Side-chain replacements in a minibinder against NHP1

An arginine projects from a helix of NHP1, a high mobility group protein homolog from Apicomplexa, offering a binder both a charged tip and a long stem to pack against. Nonpolar side chains lie near it, and a loop rich in lysine and arginine extends the site.

Target sequence: MAGASDRTGVRRPRKAKKDPNAPKRALSSYMFFAKEKRVEIIAENPEIAKDVAAIGKMIGAAWNALSDEEKKPYERMSDEDRVRYEREKAEYAQRKV

The starting design is a helical minibinder of 91 residues: HISKEALFFVAYEIELFFEEMGDKLSDDELLEEVLDILLQVLRYEYGISRSQFERFVGRFRRSELLDDFKNNPEPATFYFVEDAEDWLAAQ

Computed backbone of the complex, before any changes:
């Protein structure tokens, strides 16, 4: 192997730029909840609107407090978004000509 | 160790920031606000100090960081935090 010992040889991926026309990935049930809950938390606590760590912690705690039944609407949103993503991905693949 | 869910939320906050402020701030101002978000998260999750964070960030070209977060906030957030975790473990 040409090349020395390689303590800094862990590649830093310069990721290829994502095609801006590629479809956005499907969101998880957690993310549908988080979008909704974020708005509520900031409305009730406007002084922490820029405190991303505090808001994220509050969202996580609120999610963990939900029953499985209370999570179902968000799971349905995620399932629907997965259908949207698969449709758009198929259309995108057909247009790359 | 930070959860995948928390990382998705951080990436979402960065995306919202660019949607709101992307045309209103200079490149330097945009990057500084993004780095402030990331510092908050890494401090909370890993106890990074400000001086450690500054040394870690100093390993990157700032224009490339800004491009990554502006154009691809989700993967940029995941890679940045994973790289920071690996860097901290090696300190």
């Amino acid at each position: 192997m040409a090349g020395a010992s390689d303590r800094t040889g862990v590649r830093r991926p310069r990721k290829a730029k994502k095609d801006p026309n590629a479809p956005k990935r499907a969101l998880s049930s957690y993310m549908f909840f988080a979008k909704e809950k974020r708005v509520e938390i900031i409305a009730e606590n406007p002084e922490i609107a820029k405190d991303v760590a505090a808001i994220g912690k509050m969202i996580g705690a609120a999610w963990n407090a939900l029953s499985d039944e209370e999570k179902k609407p968000y799971e349905r949103m995620s399932d629907e978004d997965r259908v949207r993503y698969e449709r758009e991905k198929a259309e995108y693949a057909q247009r790359k000509v | 160790h930070i959860s995948k869910e928390a990382l998705f939320f951080v990436a979402y906050e960065i995306e919202l920031f660019f949607e709101e402020m992307g045309d209103k701030l200079s490149d330097d101002e945009l990057l500084e606000e993004v780095l402030d978000i990331l510092l908050q998260v890494l401090r909370y999750e890993y106890g990074i100090s400000r001086s450690q964070f500054e040394r870690f960030v100093g390993r990157f070209r700032r224009s490339e960081l800004l491009d990554d977060f502006k154009n691809n906030p989700e993967p940029a957030t995941f890679y940045f935090v994973e790289d920071a975790e690996d860097w901290l473990a090696a300190q």

Nothing here has been assayed; all structures and effects on binding are a model's predictions.

The arginine is the target's Arg38. In the starting design, helix 1 of the binder sets Phe9, Glu13 and Leu16 against it, and reaches the target's Tyr30 and Met31 with Glu5, Phe8 and Tyr12. Helix 2 meets the target around Val52, while acidic residues on helices 4 and 5 pair with arginines of the basic loop. Each variant makes one replacement in the binder and is compared with the working design, meaning the best design up to that point.

1. Y79D is predicted to outperform the starting design. Tyr79, on binder helix 5, rests against the target's Lys15, whereas the aspartate has no steady partner in this model. The pose shifts, with binder Phe9 gaining contact with target Val52 and binder Asn72 losing its hydrogen bond to the backbone of target Lys18. A plausible reason for the gain is that negative charge suits the basic loop, since electrostatic attraction does not require direct contact. Y79D is carried forward.

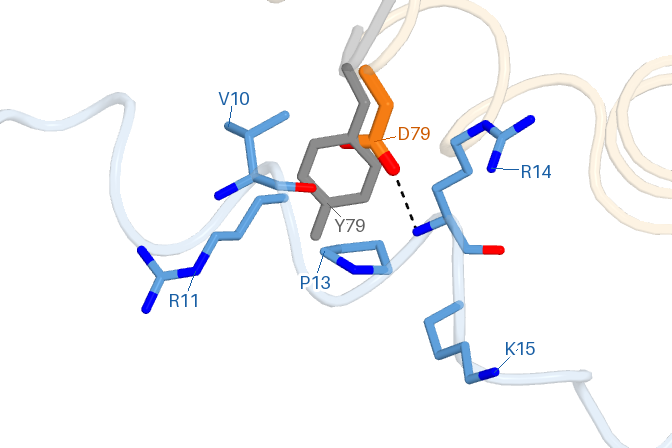
Y79D is shown with the old side chain in gray, the new one in orange, and target residues, including Arg11, Arg14 and Lys15, in blue. Each close-up shows one of several predicted models, with close polar atoms joined by dashes; the discussion ignores those that don't recur across predictions.

2. In terms of predicted binding, F9W is a large step backward from the working design. Phe9, on binder helix 1, sits among the target's Arg38, Val52, Ile55, Gly56 and Ile59, a largely nonpolar setting that suits a phenyl ring. With tryptophan, the model cannot place the binder reliably. The larger ring probably does not fit the space, although no particular clash can be identified without a dependable structure. Phe9 stays.

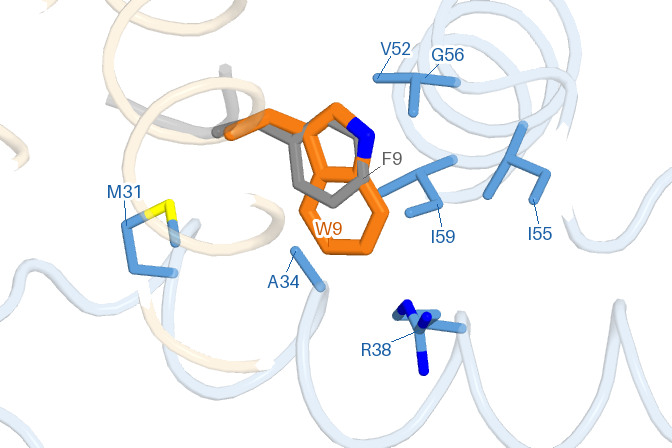
F9W is shown with target residues including Arg38, Val52, Ile55, Gly56 and Ile59.

3. Upon Q40N, the complex is expected to form far less readily. Gln40, on binder helix 2, hydrogen-bonds to the target backbone at Lys50 and Val52, and the asparagine variant yields no trustworthy arrangement of the two chains. Asparagine has the same amide on a side chain one methylene shorter. Because backbone groups have little freedom to move toward a partner, the likely problem is reach. Gln40 is retained.

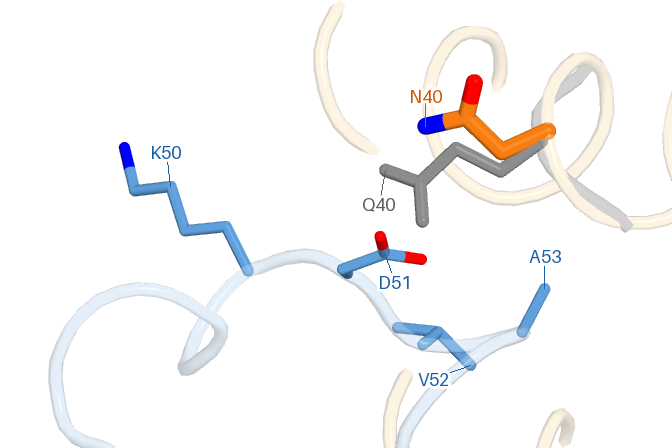
Q40N is laid onto the earlier design's pose, beside target Lys50, Asp51, Val52 and Ala53.

4. Once P75D is in the sequence, predicted affinity is higher. Neither proline nor aspartate at this position on binder helix 5 keeps a steady hold on the target, so although the pose shifts, the contacts do not explain the gain. The added negative charge may favor the basic loop, or removing proline may relax the local backbone. Asp75 joins the working design.

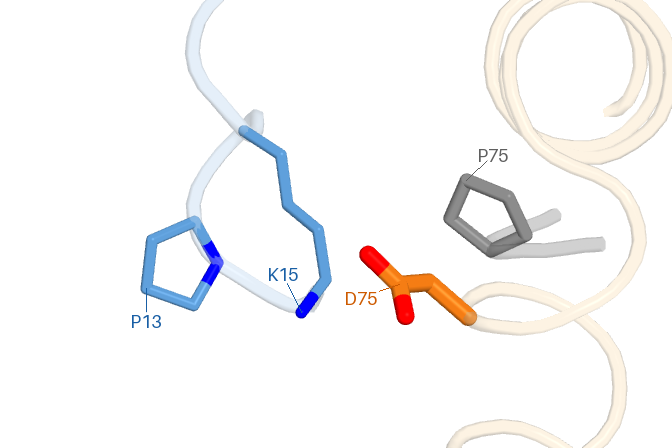
P75D is shown with target Pro13 and Lys15.

5. Following N72D, the modelled complex shows improved binding. Asn72, in a binder loop, only grazes the target's Lys18, whereas the aspartate packs against it. The pose shifts again, and helix 4 becomes more involved: binder Glu64 gains packing and a salt bridge with target Arg14, and binder Asn71 meets target Lys17. Since asparagine and aspartate are nearly the same size, charge is the likeliest cause, perhaps by drawing the basic loop closer. Asp72 is carried forward.

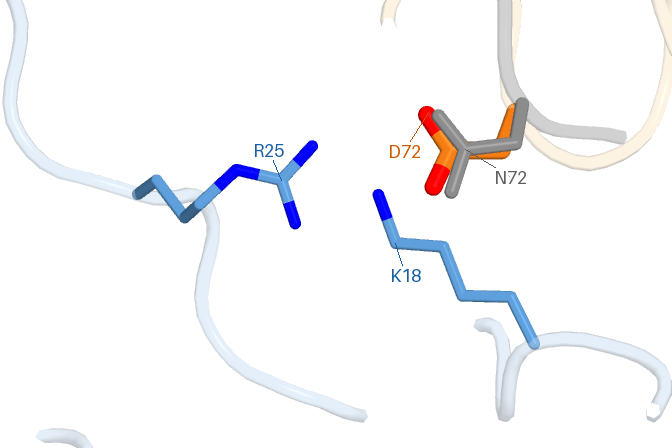
N72D is shown with target Lys18 and Arg25.

6. R61N roughly matches the working design in predicted binding. Arg61, in a binder loop, brushes Ala2 and Gly3 near the target's amino terminus, and the asparagine brushes Ala4 instead. Exchanging one marginal contact for another appears to matter little, even though a positive charge is removed. The working design keeps Arg61.

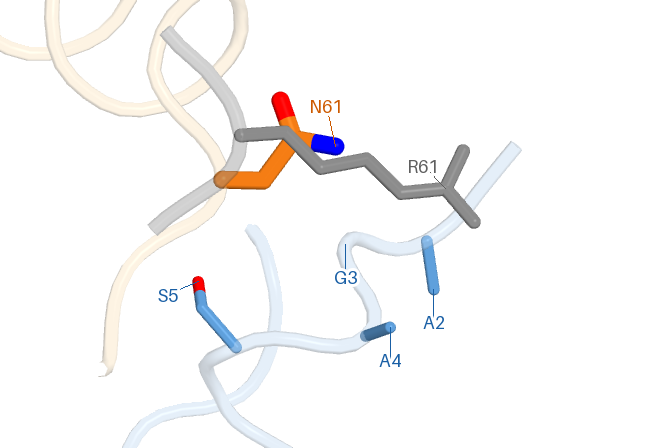
R61N is shown with target Ala2, Gly3, Ala4 and Ser5.

7. In terms of computed binding, D75E is neither a gain nor a loss. Asp75 on binder helix 5 now lies just within reach of the target's Lys15, while the longer glutamate makes no lasting contact. Both carry a negative charge, so the tie suggests that the exact placement of the carboxylate is unimportant here. Asp75 remains.

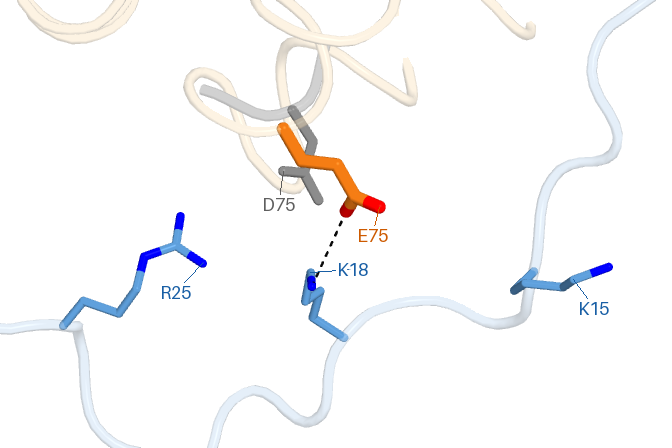
D75E is shown with target Lys15, Lys18 and Arg25.

8. Upon D75N, the complex is predicted to form less readily. The faint contact with target Lys15 disappears, and binder Asn71 loses both its packing against target Lys17 and Lys18 and its hydrogen bond to the Lys18 backbone. Position 75 can now be read as a series: aspartate ranks above proline and asparagine, and level with glutamate. Negative charge is the simplest explanation for all of these results, since escaping proline's rigidity would not separate aspartate from asparagine. Asp75 is kept.

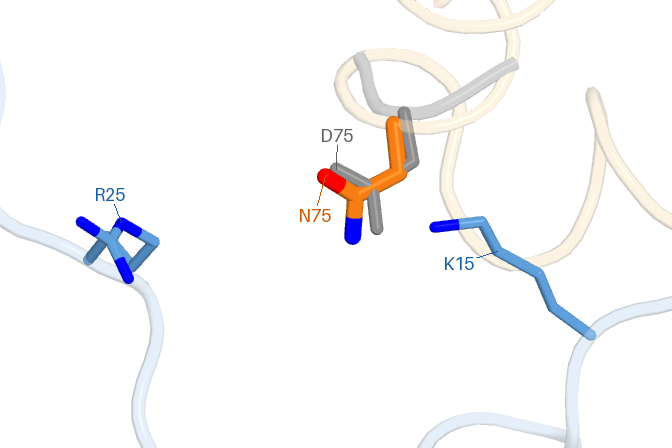
D75N is shown with target Lys15 and Arg25.

9. With R61V in the sequence, expected affinity is essentially unchanged. The binder's loop arginine only skims target Ala2 and Gly3, whereas valine packs against target Arg11. The new contact brings no evident benefit, possibly because a small side chain resting on a flexible arginine buries little surface. The replacement is not adopted.

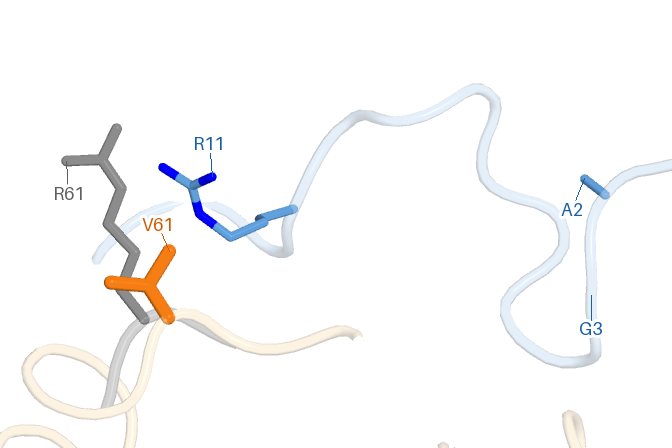
R61V is shown with target Ala2, Gly3 and Arg11.

10. Following F60R, the modelled complex shows about the same binding. Phe60, in the same binder loop, lies against the target's Met1, and arginine finds no steady partner. Elsewhere, binder Asp68 gains packing with target Lys15, and binder Asn71 gains a hydrogen bond to the backbone of target Ala16. These may offset the loss, or the contact with Met1 may be worth little in the first place. Phe60 stays.

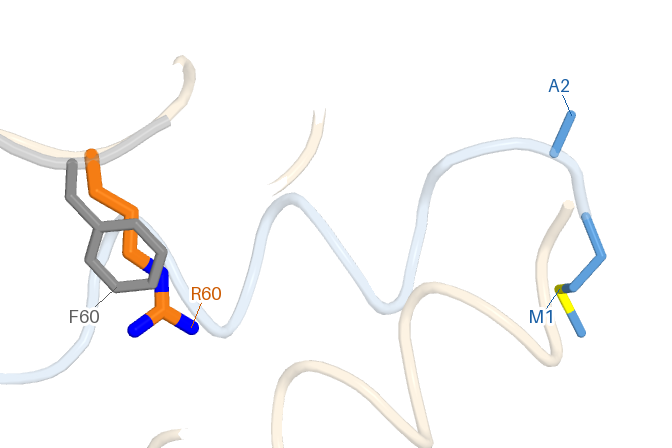
F60R is shown with target Met1 and Ala2.

11. E74K is predicted to underperform the working design by a wide margin. Glu74, on binder helix 5, forms a salt bridge with the target's Arg25, and with lysine there the model finds no convincing way to dock the binder. Reversing the charge presumably replaces an attraction with a repulsion, although this variant cannot separate the cost of losing the acid from that of adding the base. Glu74 is retained.

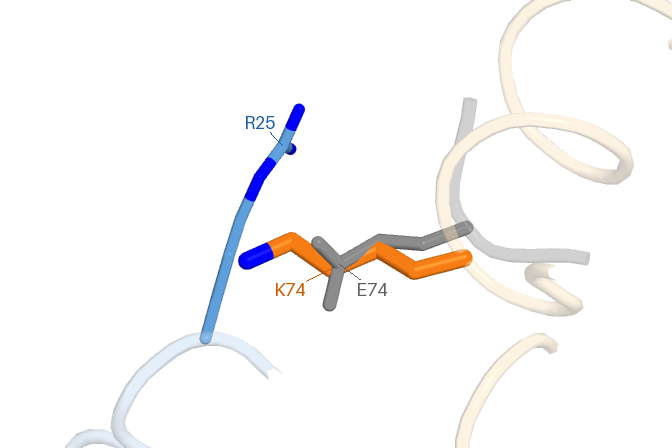
E74K is shown with target Arg25.

12. In terms of predicted binding, F60I neither gains nor loses against the working design. Isoleucine keeps this binder loop position nonpolar but gives up the phenylalanine's contact with target Met1, and no steady contact replaces it. A tie without visible compensation supports the idea that packing against the end of the target chain contributes little. The working design is unaltered.

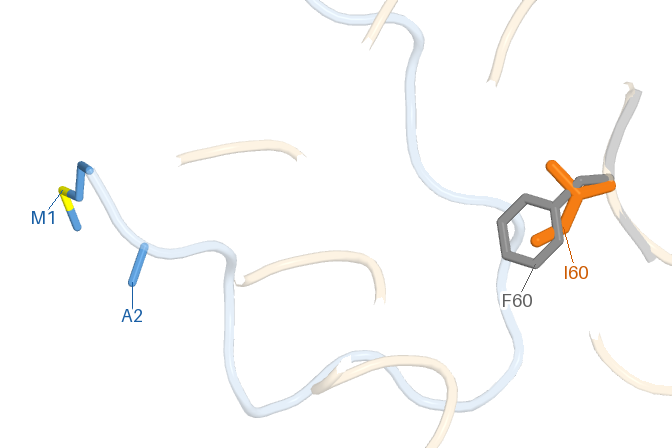
F60I is shown with target Met1 and Ala2.

13. Upon E5V, the complex is expected to form much less readily. Glu5, near the start of binder helix 1, lies against the ring of the target's Tyr30, while the valine variant has no reliable bound structure. Valine removes the polar end of the side chain and branches close to the backbone, and either feature could disturb the helix or its fit against the ring. Contact with an aromatic residue does not necessarily call for a hydrophobic side chain. Valine is not adopted.

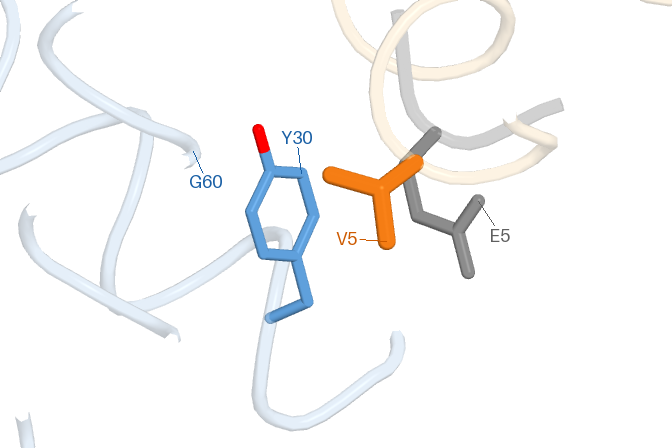
E5V is shown with target Tyr30 and Gly60.

14. Once E5N is in the sequence, computed affinity is higher. Asparagine on binder helix 1 packs against target Tyr30 just as glutamate does, so the contacts alone do not account for the difference. Negative charge is evidently unnecessary at this position, which makes its loss an unlikely explanation for the valine result. Taken together, the variants suggest a preference for a polar side chain without branching at the beta carbon, with the short neutral amide fitting best. Asn5 enters the working design.

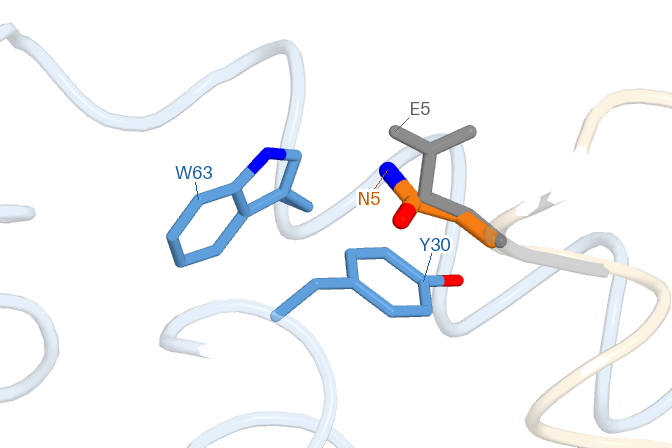
E5N is shown with target Tyr30 and Trp63.

15. Following R61N, now made alongside Asn5, the complex shows essentially unchanged binding in the model. In the current working design, the binder's loop residue Arg61 lies close to the target's Arg11, and asparagine removes this pairing of like charges without making a steady contact of its own. Any repulsion is probably weak, perhaps because both side chains are on loops and can move apart. Arg61 remains.

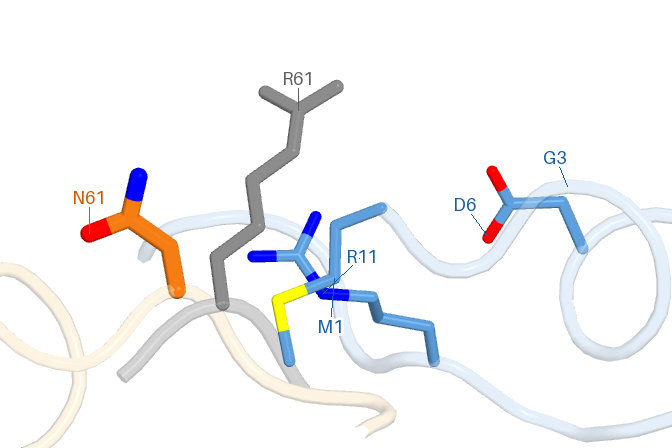
R61N is shown with target Met1, Gly3, Asp6 and Arg11.

16. F60L is predicted to stand about level with the working design. At this stage the binder's loop residue Phe60 has no persistent contact with the target, and neither does leucine. Binder Asp68 gains packing against target Lys15 without an evident benefit. Since phenylalanine, arginine, isoleucine and leucine all fare similarly, position 60 appears peripheral to the interface. Phe60 is kept.

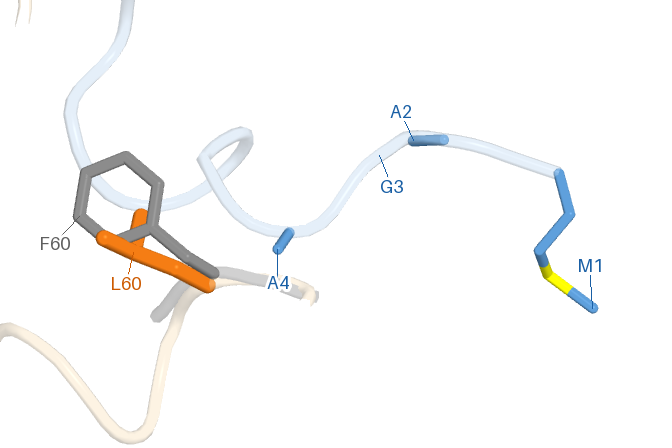
F60L is shown with target Met1, Ala2, Gly3 and Ala4.

17. In terms of modelled binding, F8M is neither an improvement nor a step backward. Phe8, on binder helix 1, packs against the target's Met31, and methionine preserves that contact. A flexible nonpolar chain seems to cover this surface about as well as a ring, suggesting that aromaticity is not required. Phe8 stays.

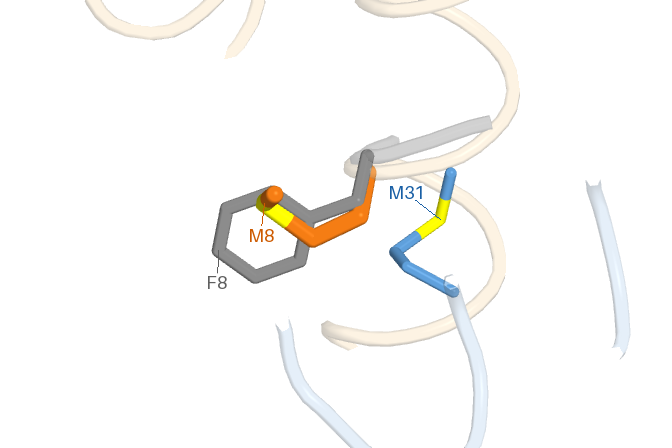
F8M is shown with target Met31.

The best design overall is variant 14, which carries E5N, N72D, P75D and Y79D. It ranks far above the starting design in predicted binding, and its interface is modelled with confidence.

Final sequence: HISKNALFFVAYEIELFFEEMGDKLSDDELLEEVLDILLQVLRYEYGISRSQFERFVGRFRRSELLDDFKNDPEDATFDFVEDAEDWLAAQ

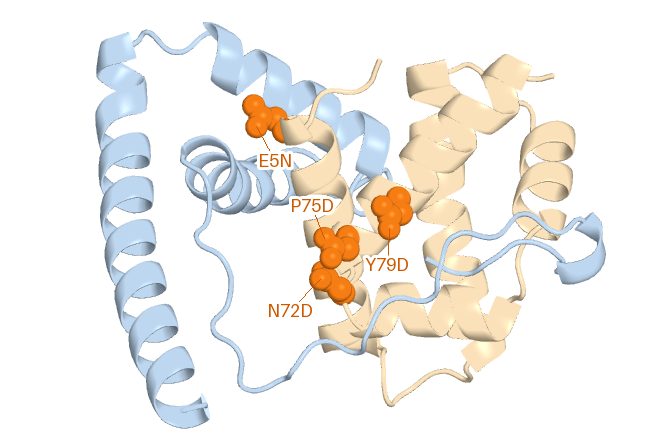
The whole final complex is shown with the target in pale blue, the binder in pale orange, and the side chains that differ from the start as orange spheres.

Against the helical part of NHP1, the predictions favor closely fitted side chains. Binder Phe9 sits among target Arg38, Ile55, Gly56 and Ile59, and binder Gln40 reaches the target backbone at Lys50 and Val52. Asparagine is the preferred residue of those tried at binder position 5, facing target Tyr30, while phenylalanine or methionine serves at position 8, facing target Met31. The binder's Tyr12, Leu16, Ile37 and Tyr44 add packing, and its Glu13 forms a salt bridge with target Arg38, although no variant tests these positions.

Along the target's basic loop, the predictions favor an acidic binder surface. In the final model, binder Asp72 and Glu74 pair with target Arg25, binder Asp68 with target Arg14, and binder Asp79 and Asp83 with target Arg12, with Asp79 also reaching target Lys15. Either acid suits binder position 75, even without a steady contact, whereas none of the replacements at binder positions 60 and 61 makes an appreciable difference. The changes to avoid in the binder, according to the predictions, are a bulkier ring at position 9, a shorter amide at 40, valine at 5, a positive charge at 74 and, less severely, loss of the negative charge at 75.